Client: Which surface of this Bacteroidota acyltransferase does the minibinder cover?

Consultant: A mostly helical stretch near the N-terminus, mixing hydrophobic and basic side chains, plus neighbouring loops. All structures here are modelled, and every effect comes from scoring the predicted interface, not from measurement.

Client: The target sequence is: MKRLLQIFSSSQLIRPVSKLILYTIGFLERIWSNIKYRALVHECSNSICHFTTEIKYGENIKVGKDTRIGKNCTLGGKGGITIGRNVVLSKFVTIETAGLDLAEGPPYNHHIAKPIFIEDGVWIGTNSSVLSGITIGKNSIIGAGVVVTKDIPANSIIVGLGNRNLK

The starting binder is: SVNDEIDEIYEGAVEKAYKIAKEKGLSVFEQEIYVSIYQFATILKVLAIIAKEVGDEKAHEALVKAHEELKNKYL

Structure prediction before any mutation:
């Protein structure tokens, strides 16, 4: 312990030891990401998910091969989430199957969960959300900062408010 | 210098590991495993350099050996 502290306080070795610690943390985070993901999502094939992503009801989540789930996403799987192959979820993407049941009116204290389907080849941009019961058709691109409120046809490019489709 | 040597080892190491894994045709998950092993090999290499710098020859030799075995077997 004392020898390591003396080495670390040396101006010659402070930066290389600090970089080693940061690199080691990154390595451990990569390992933990795979452990956590595989423990919580039983049907995850050859996909990957960052450990910072919150996974709720992972037993109801299916993810196809070669899909990448980025940092700080939320997967709320109560109603079932099916993600296809070669899908990319960027940072801070929310996929939430739970919603409030509006049909009974106030007071709003009833919750329902509807399945979400994200088909093959979909790319979802940073800070976007997919609401309960939505299907996103294959090979579609969802821009950053989009709240998807309705089903998206295949091969769409969705941007901005109101889910404007540039195709 | 030891700082320069270590900096060169880290520069683009993760990106380089991904490039090699993709050239090998690995799936997304297999790429993560490969990159993890590559990172561990990098950690061993840097530890060996630090061990030599502080004069711990026994640790240096063990770390060089561990790095070579990991590299040859998995990379």
């Amino acid at each position: 312990m004392k020898r390591l502290l003396q080495i670390f306080s040396s101006s010659q070795l402070i930066r290389p030891v600090s970089k080693l610690i940061l690199y080691t943390i990154g390595f451990l985070e990569r390992i933990w990401s795979n452990i956590k993901y595989r423990a919580l999502v039983h049907e995850c094939s050859n996909s990957i998910c960052h450990f910072t992503t919150e996974i709720k009801y992972g037993e109801n989540i299916k993810v196809g091969k070669d899909t990448r789930i980025g940092k700080n996403c939320t997967l709320g799987g109560k109603g079932g989430i099916t993600i296809g192959r070669n899908v990319v979820l960027s940072k801070f993407v929310t996929i939430e199957t739970a919603g409030l049941d509006l049909a009974e009116g106030p007071p709003y204290n009833h919750h329902i969960a509807k399945p979400i389907f994200i088909e093959d080849g979909v790319w979802i941009g940073t800070n976007s959300s997919v609401l309960s019961g939505i299907t996103i058709g294959k090979n579609s691109i969802i821009g950053a900062g989009v709240v998807v409120t309705k089903d998206i046809p295949a091969n769409s490019i969705i941007v901005g408010l109101g889910n404007r489709n540039l195709k | 210098s030891v700082n320069d040597e270590i900096d060169e080892i880290y520069e683009g190491a993760v990106e380089k590991a991904y490039k090699i894994a993709k050239e090998k045709g690995l799936s997304v998950f297999e790429q993560e495993i490969y990159v993890s092993i590559y990172q561990f090999a990098t950690i061993l290499k840097v530890l060996a350099i630090i061990a030599k710098e502080v004069g711990d020859e026994k640790a240096h030799e063990a770390l060089v050996k561990a790095h070579e075995e990991l590299k040859n077997k998995y990379l």

What does F29Y do? Binder F29, in helix 3, rests against target N34, R38 and N46.

Consultant: Predicted binding is stronger, and this variant becomes the current lead. Y29 keeps those neighbours and also reaches target I48. Tyrosine retains the ring and adds a hydroxyl, which probably suits such polar surroundings.

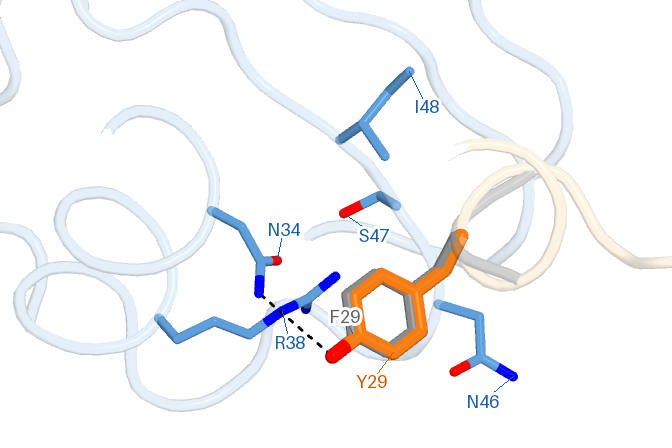
F29Y is shown near target N34, R38, N46 and I48, with the old side chain gray, the new one orange and target residues blue. The close-ups each come from a single predicted structure, whose polar contacts are dashed; the description keeps to bonds found in a majority of the models.

Client: And E32D? Binder E32, in helix 3, forms a salt bridge with target R30 and touches I48.

Consultant: It outperforms the current lead in silico and replaces it. D32 keeps both interactions, packs against R30 and gains a hydrogen bond to target N34. The shorter side chain seems to place the same charge where it can serve two partners.

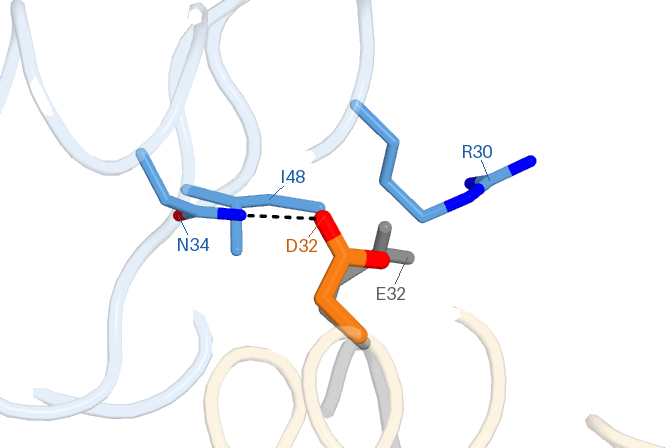
E32D is shown with target R30, N34 and I48.

Client: What about Y29M? The binder's tyrosine lies against target N34, R38, N46 and I48.

Consultant: Predicted affinity is far lower, so Y29 stays. Methionine touches only R38 and N46, and binder V28 loses contact with target S47. A flexible chain probably cannot fill this site as a broad ring does.

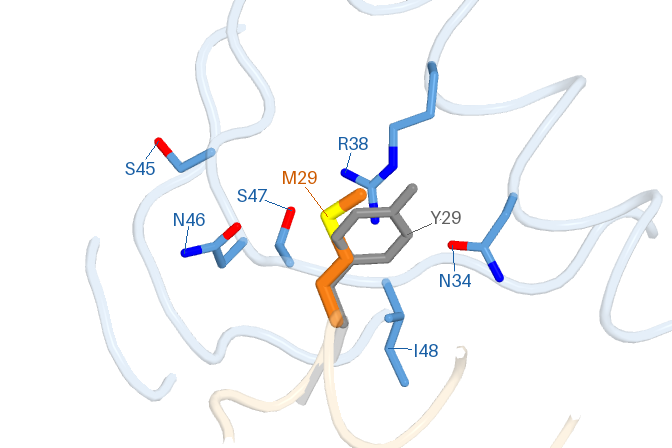
Y29M is shown among target N34, R38, N46 and I48.

Client: Suppose N3E comes with V46M. In binder helix 1, N3 touches target P16 and hydrogen-bonds to the Q12 backbone; in helix 3, V46 touches target L20.

Consultant: The pair is predicted to stabilize the complex, and both edits enter the current lead. E3 trades the backbone bond for a salt bridge with target R15, while M46 spans L20 and Y23. Binder T42 also gains a hydrogen bond to Y23. Either charge pairing or longer hydrophobic reach could account for the gain.

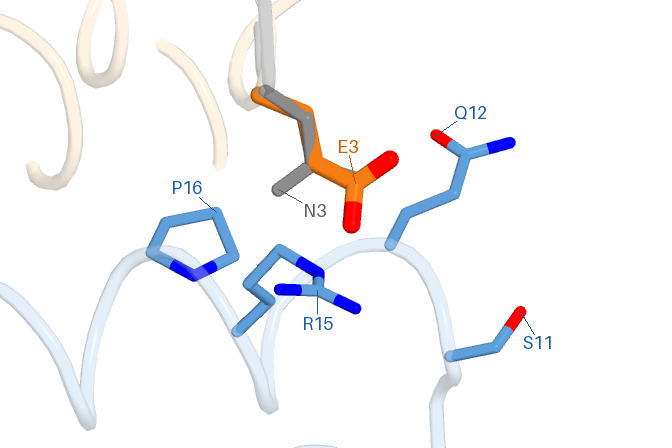
N3E is shown beside target Q12, R15 and P16.

Client: How about I6L with S36I? Binder I6, in helix 1, sits on target P16, while S36, in helix 3, only grazes target F27, R30 and I31.

Consultant: This variant is far inferior by the score and is dropped. The model cannot place the binder reliably, leaving no new contacts to interpret. Isoleucine might crowd the space around position 36, but I6L could also contribute.

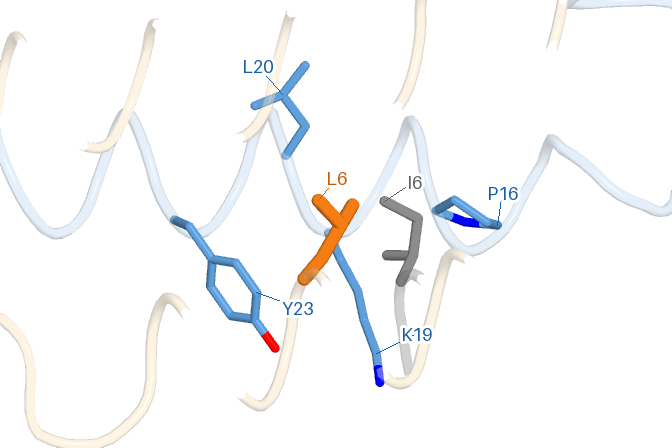
I6L is shown near target P16, K19, L20 and Y23.

Client: What happens with Y29F and M46V together? Binder Y29 touches target N34, R38, N46 and I48, here also hydrogen-bonding to R38, and M46 covers target L20 and Y23.

Consultant: Predicted binding is weaker, so the current lead keeps Y29 and M46. F29 preserves the packing without the hydrogen bond, and V46 reaches only L20. Binder A13 and T42 also lose their contact and hydrogen bond, respectively, with Y23. Both reversions may cost something, though their shares are unknown.

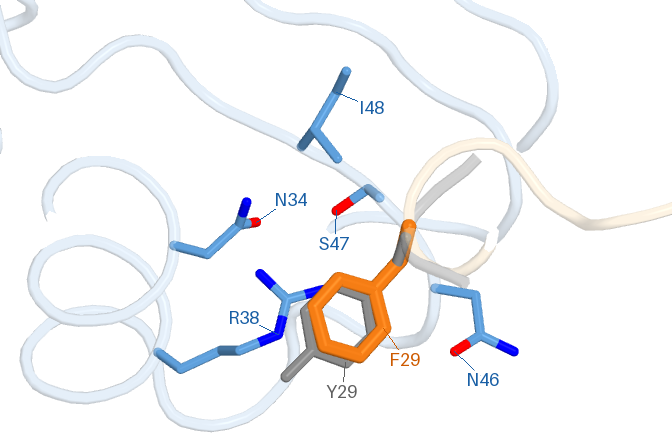
Y29F is shown with target N34, R38, N46 and I48.

Client: And E3S with Q39M? Binder E3 touches target P16 and pairs with R15. Q39, in helix 3, lies against target Y23 and F27 and hydrogen-bonds to R30.

Consultant: The combination underperforms in silico and is set aside. S3 offers R15 a hydrogen bond in place of the salt bridge, while M39 touches Y23, F27 and R30 with no polar bond. Each edit gives an arginine a less complementary partner, so either could be responsible.

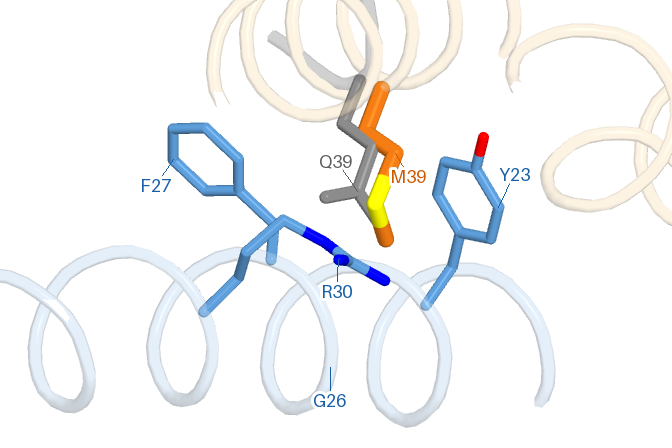
Q39M is shown alongside target Y23, F27 and R30.

Client: Consider Y10F with V14L. Binder Y10, in helix 1, rests on target K19 and Y23; V14, in helix 2, just brushes target Y23 and R30.

Consultant: Predicted affinity is lower, and neither edit is kept. F10 has the same partners as tyrosine, and L14 only skims R30. The contacts change too little to explain the loss.

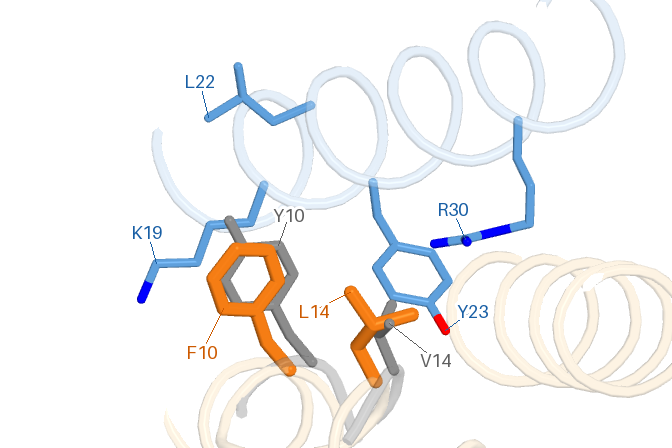
Y10F and V14L are shown with target K19, L22, Y23 and R30.

Client: What does V35A do? Binder V35, in helix 3, packs against target R30.

Consultant: That edit is predicted to destabilize the complex, so valine remains. Alanine hardly reaches R30, and binder D32 loses its salt bridge to that residue. Valine's bulk probably supports the arginine's long side chain.

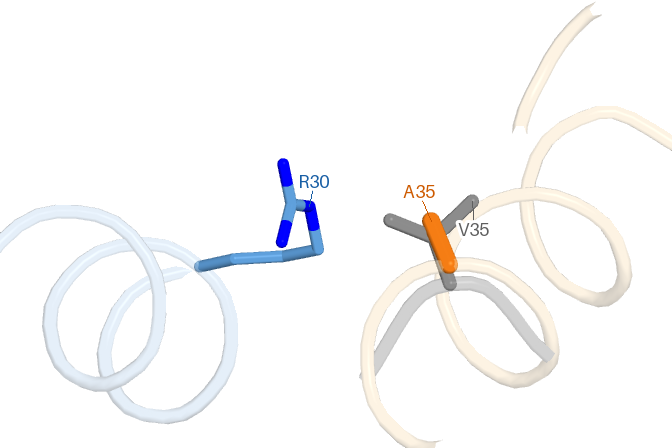
V35A is shown next to target R30.

Client: And Y10T, where the binder's ring lies against target K19 and Y23?

Consultant: Predicted binding is essentially unchanged, and the current lead retains Y10. T10 touches only Y23, while binder M46 picks up target K19 and V2 picks up P16. Those contacts may compensate, and a ring appears dispensable at position 10.

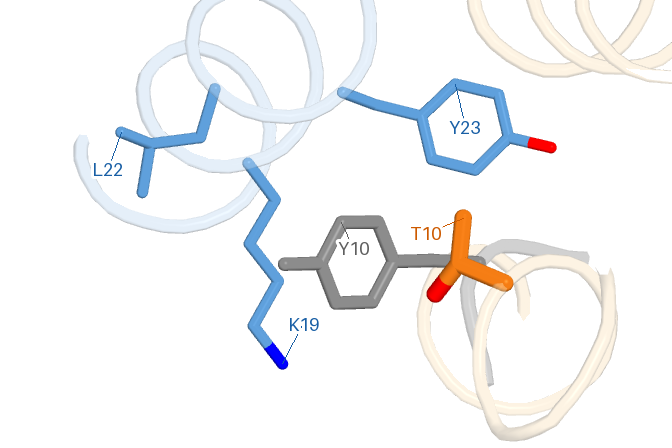
Y10T is shown with target K19, L22 and Y23.

Client: What if E3K accompanies Y10F? Binder E3 has its salt bridge to target R15 and contact with P16, and Y10 meets K19 and Y23.

Consultant: The variant underperforms by a wide margin in silico and is discarded. K3 puts a positive charge beside R15 and leaves P16, while F10 touches only Y23. Replacing attraction with repulsion is a plausible cause, although Y10F also appears in another unfavorable pair and cannot be cleared.

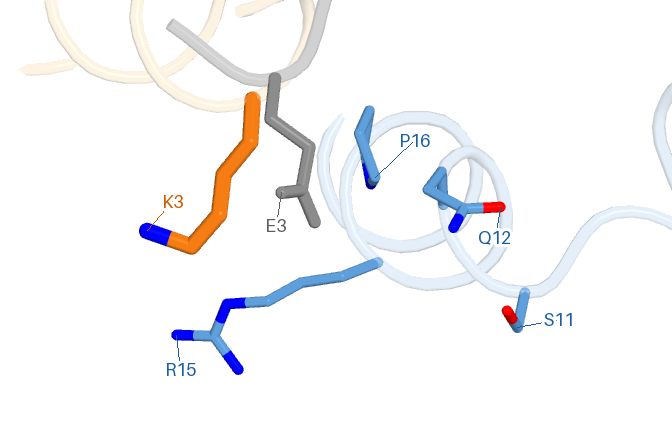
E3K is shown near target Q12, R15 and P16.

Client: How do V2N and L47M fare? Binder V2, in helix 1, touches target Q12, and L47, in helix 3, touches target L20.

Consultant: Together they are inferior by the score, leaving the current lead as it is. N2 has no stable target contact, while M47 still meets L20. The lost packing at position 2 may matter, but new contacts appear elsewhere, including binder I50 with target P16, so the cause is unclear.

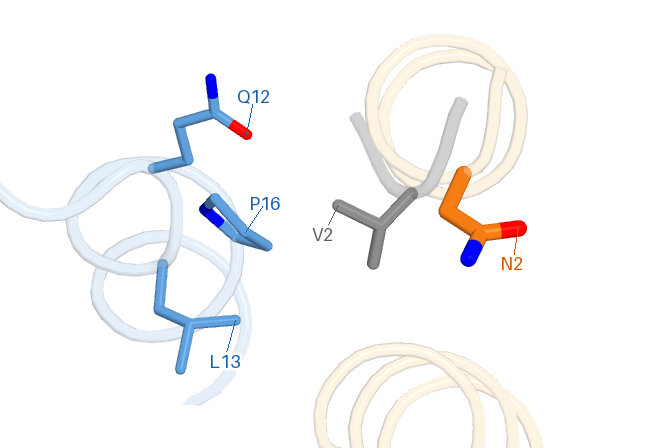
V2N is shown with target Q12, L13 and P16.

Client: What about S36Y? The binder's serine sits at the edge of contact with target F27, R30 and I31.

Consultant: Predicted binding is much weaker, and serine stays. Y36 packs against R30 and I31, but binder M46 loses target Y23. A large side chain here may wedge the helices out of position, which would also fit the variant containing S36I.

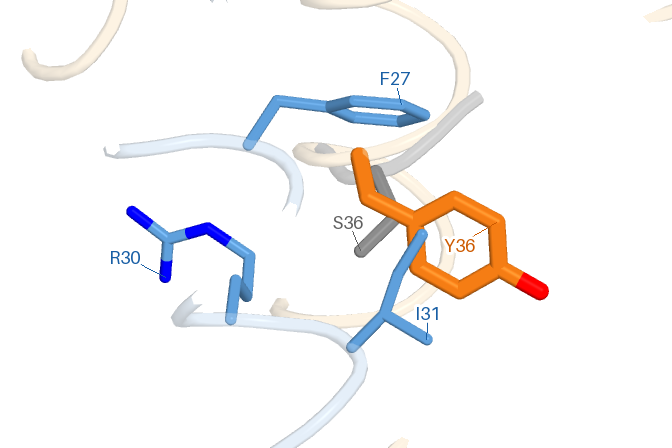
S36Y is shown facing target F27, R30 and I31.

Client: And V28S? Binder V28, early in helix 3, touches target I48, D66 and R68, and its backbone hydrogen-bonds to D66.

Consultant: Predicted affinity is lower, so V28 is retained. Serine keeps the backbone bond and adds another hydrogen bond to D66, but loses R68, and binder Y29 loses I48. The extra polar bond apparently does not repay the loss of valine's packing.

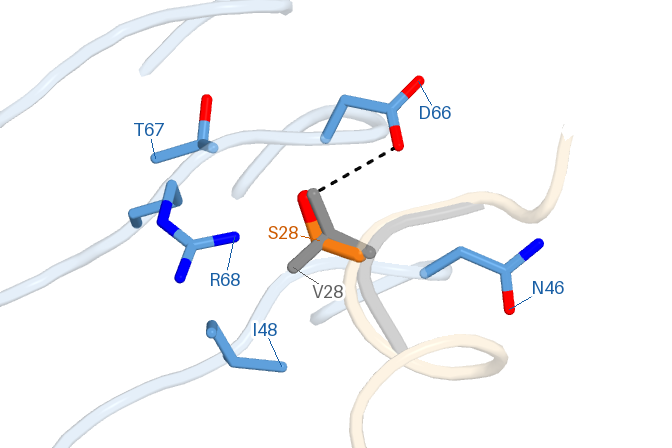
V28S is shown with target I48, D66 and R68.

Client: What comes of Y10R with Q39D? Binder Y10 contacts target K19 and Y23, while Q39 touches Y23 and F27 and hydrogen-bonds to R30.

Consultant: This variant is superior by the score and becomes the current lead. D39 keeps the aromatic neighbours, hydrogen-bonds to Y23 and forms a salt bridge with R30, as binder D32 loses its own. R10 packs against K19 and Y23 despite sharing the lysine's charge, and binder E3 gains a salt bridge to K19. The new charge pairs may outweigh that repulsion, but neither edit can be credited alone.

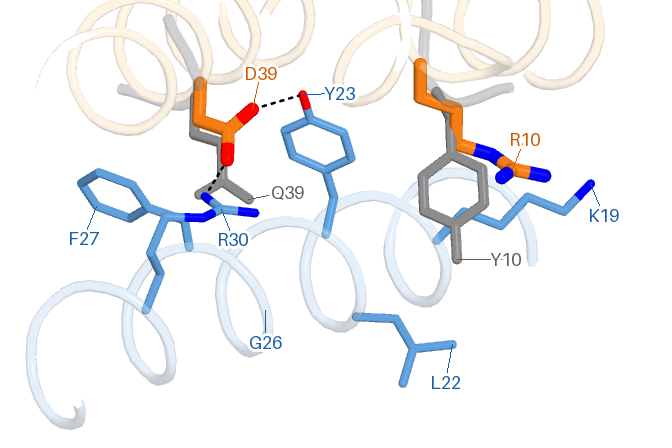
Q39D and Y10R are shown with target K19, Y23, F27 and R30.

Client: Which design is best overall?

Consultant: The one carrying N3E, Y10R, F29Y, E32D, Q39D and V46M. Its predicted binding is far stronger than the starting binder's, and its interface is modelled with confidence.

Its sequence is: SVEDEIDEIREGAVEKAYKIAKEKGLSVYEQDIYVSIYDFATILKMLAIIAKEVGDEKAHEALVKAHEELKNKYL

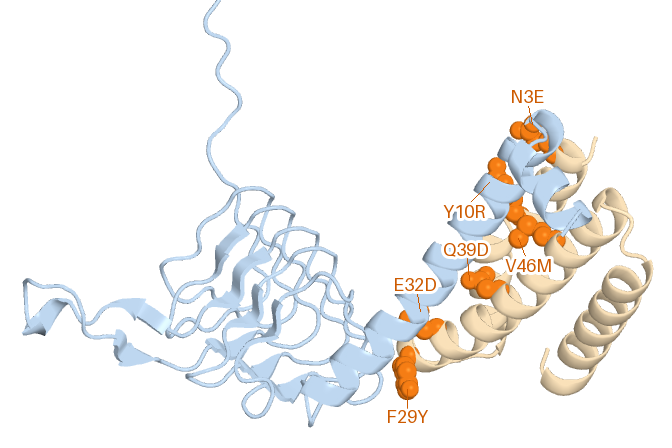
The final complex has the target in pale blue, the binder in pale orange and side chains that differ from the start as orange spheres.

Client: So what does this target want from a binder?

Consultant: The predictions favor acids facing its basic residues: binder E3 and D7 near target R15 and K19, and D32 and D39 near R30, with D32 also bonding to N34. Support for E3 and D39 comes only from paired edits.

They also favor hydrophobic cover along the target helix, with binder I6 on P16, F40 and I43 on F27, and M46 and L47 on L20, although these are not tested singly. Single edits support tyrosine at binder position 29 against target N34, R38 and N46, valine at 28 against the loops, valine at 35 against R30, and a small residue at 36. Position 10 is more tolerant.

The predictions argue against bulk at 36, losing the ring at 29, shrinking 28 or 35 and, less certainly, a positive charge at 3 or removing the polar partner for R30 at 39.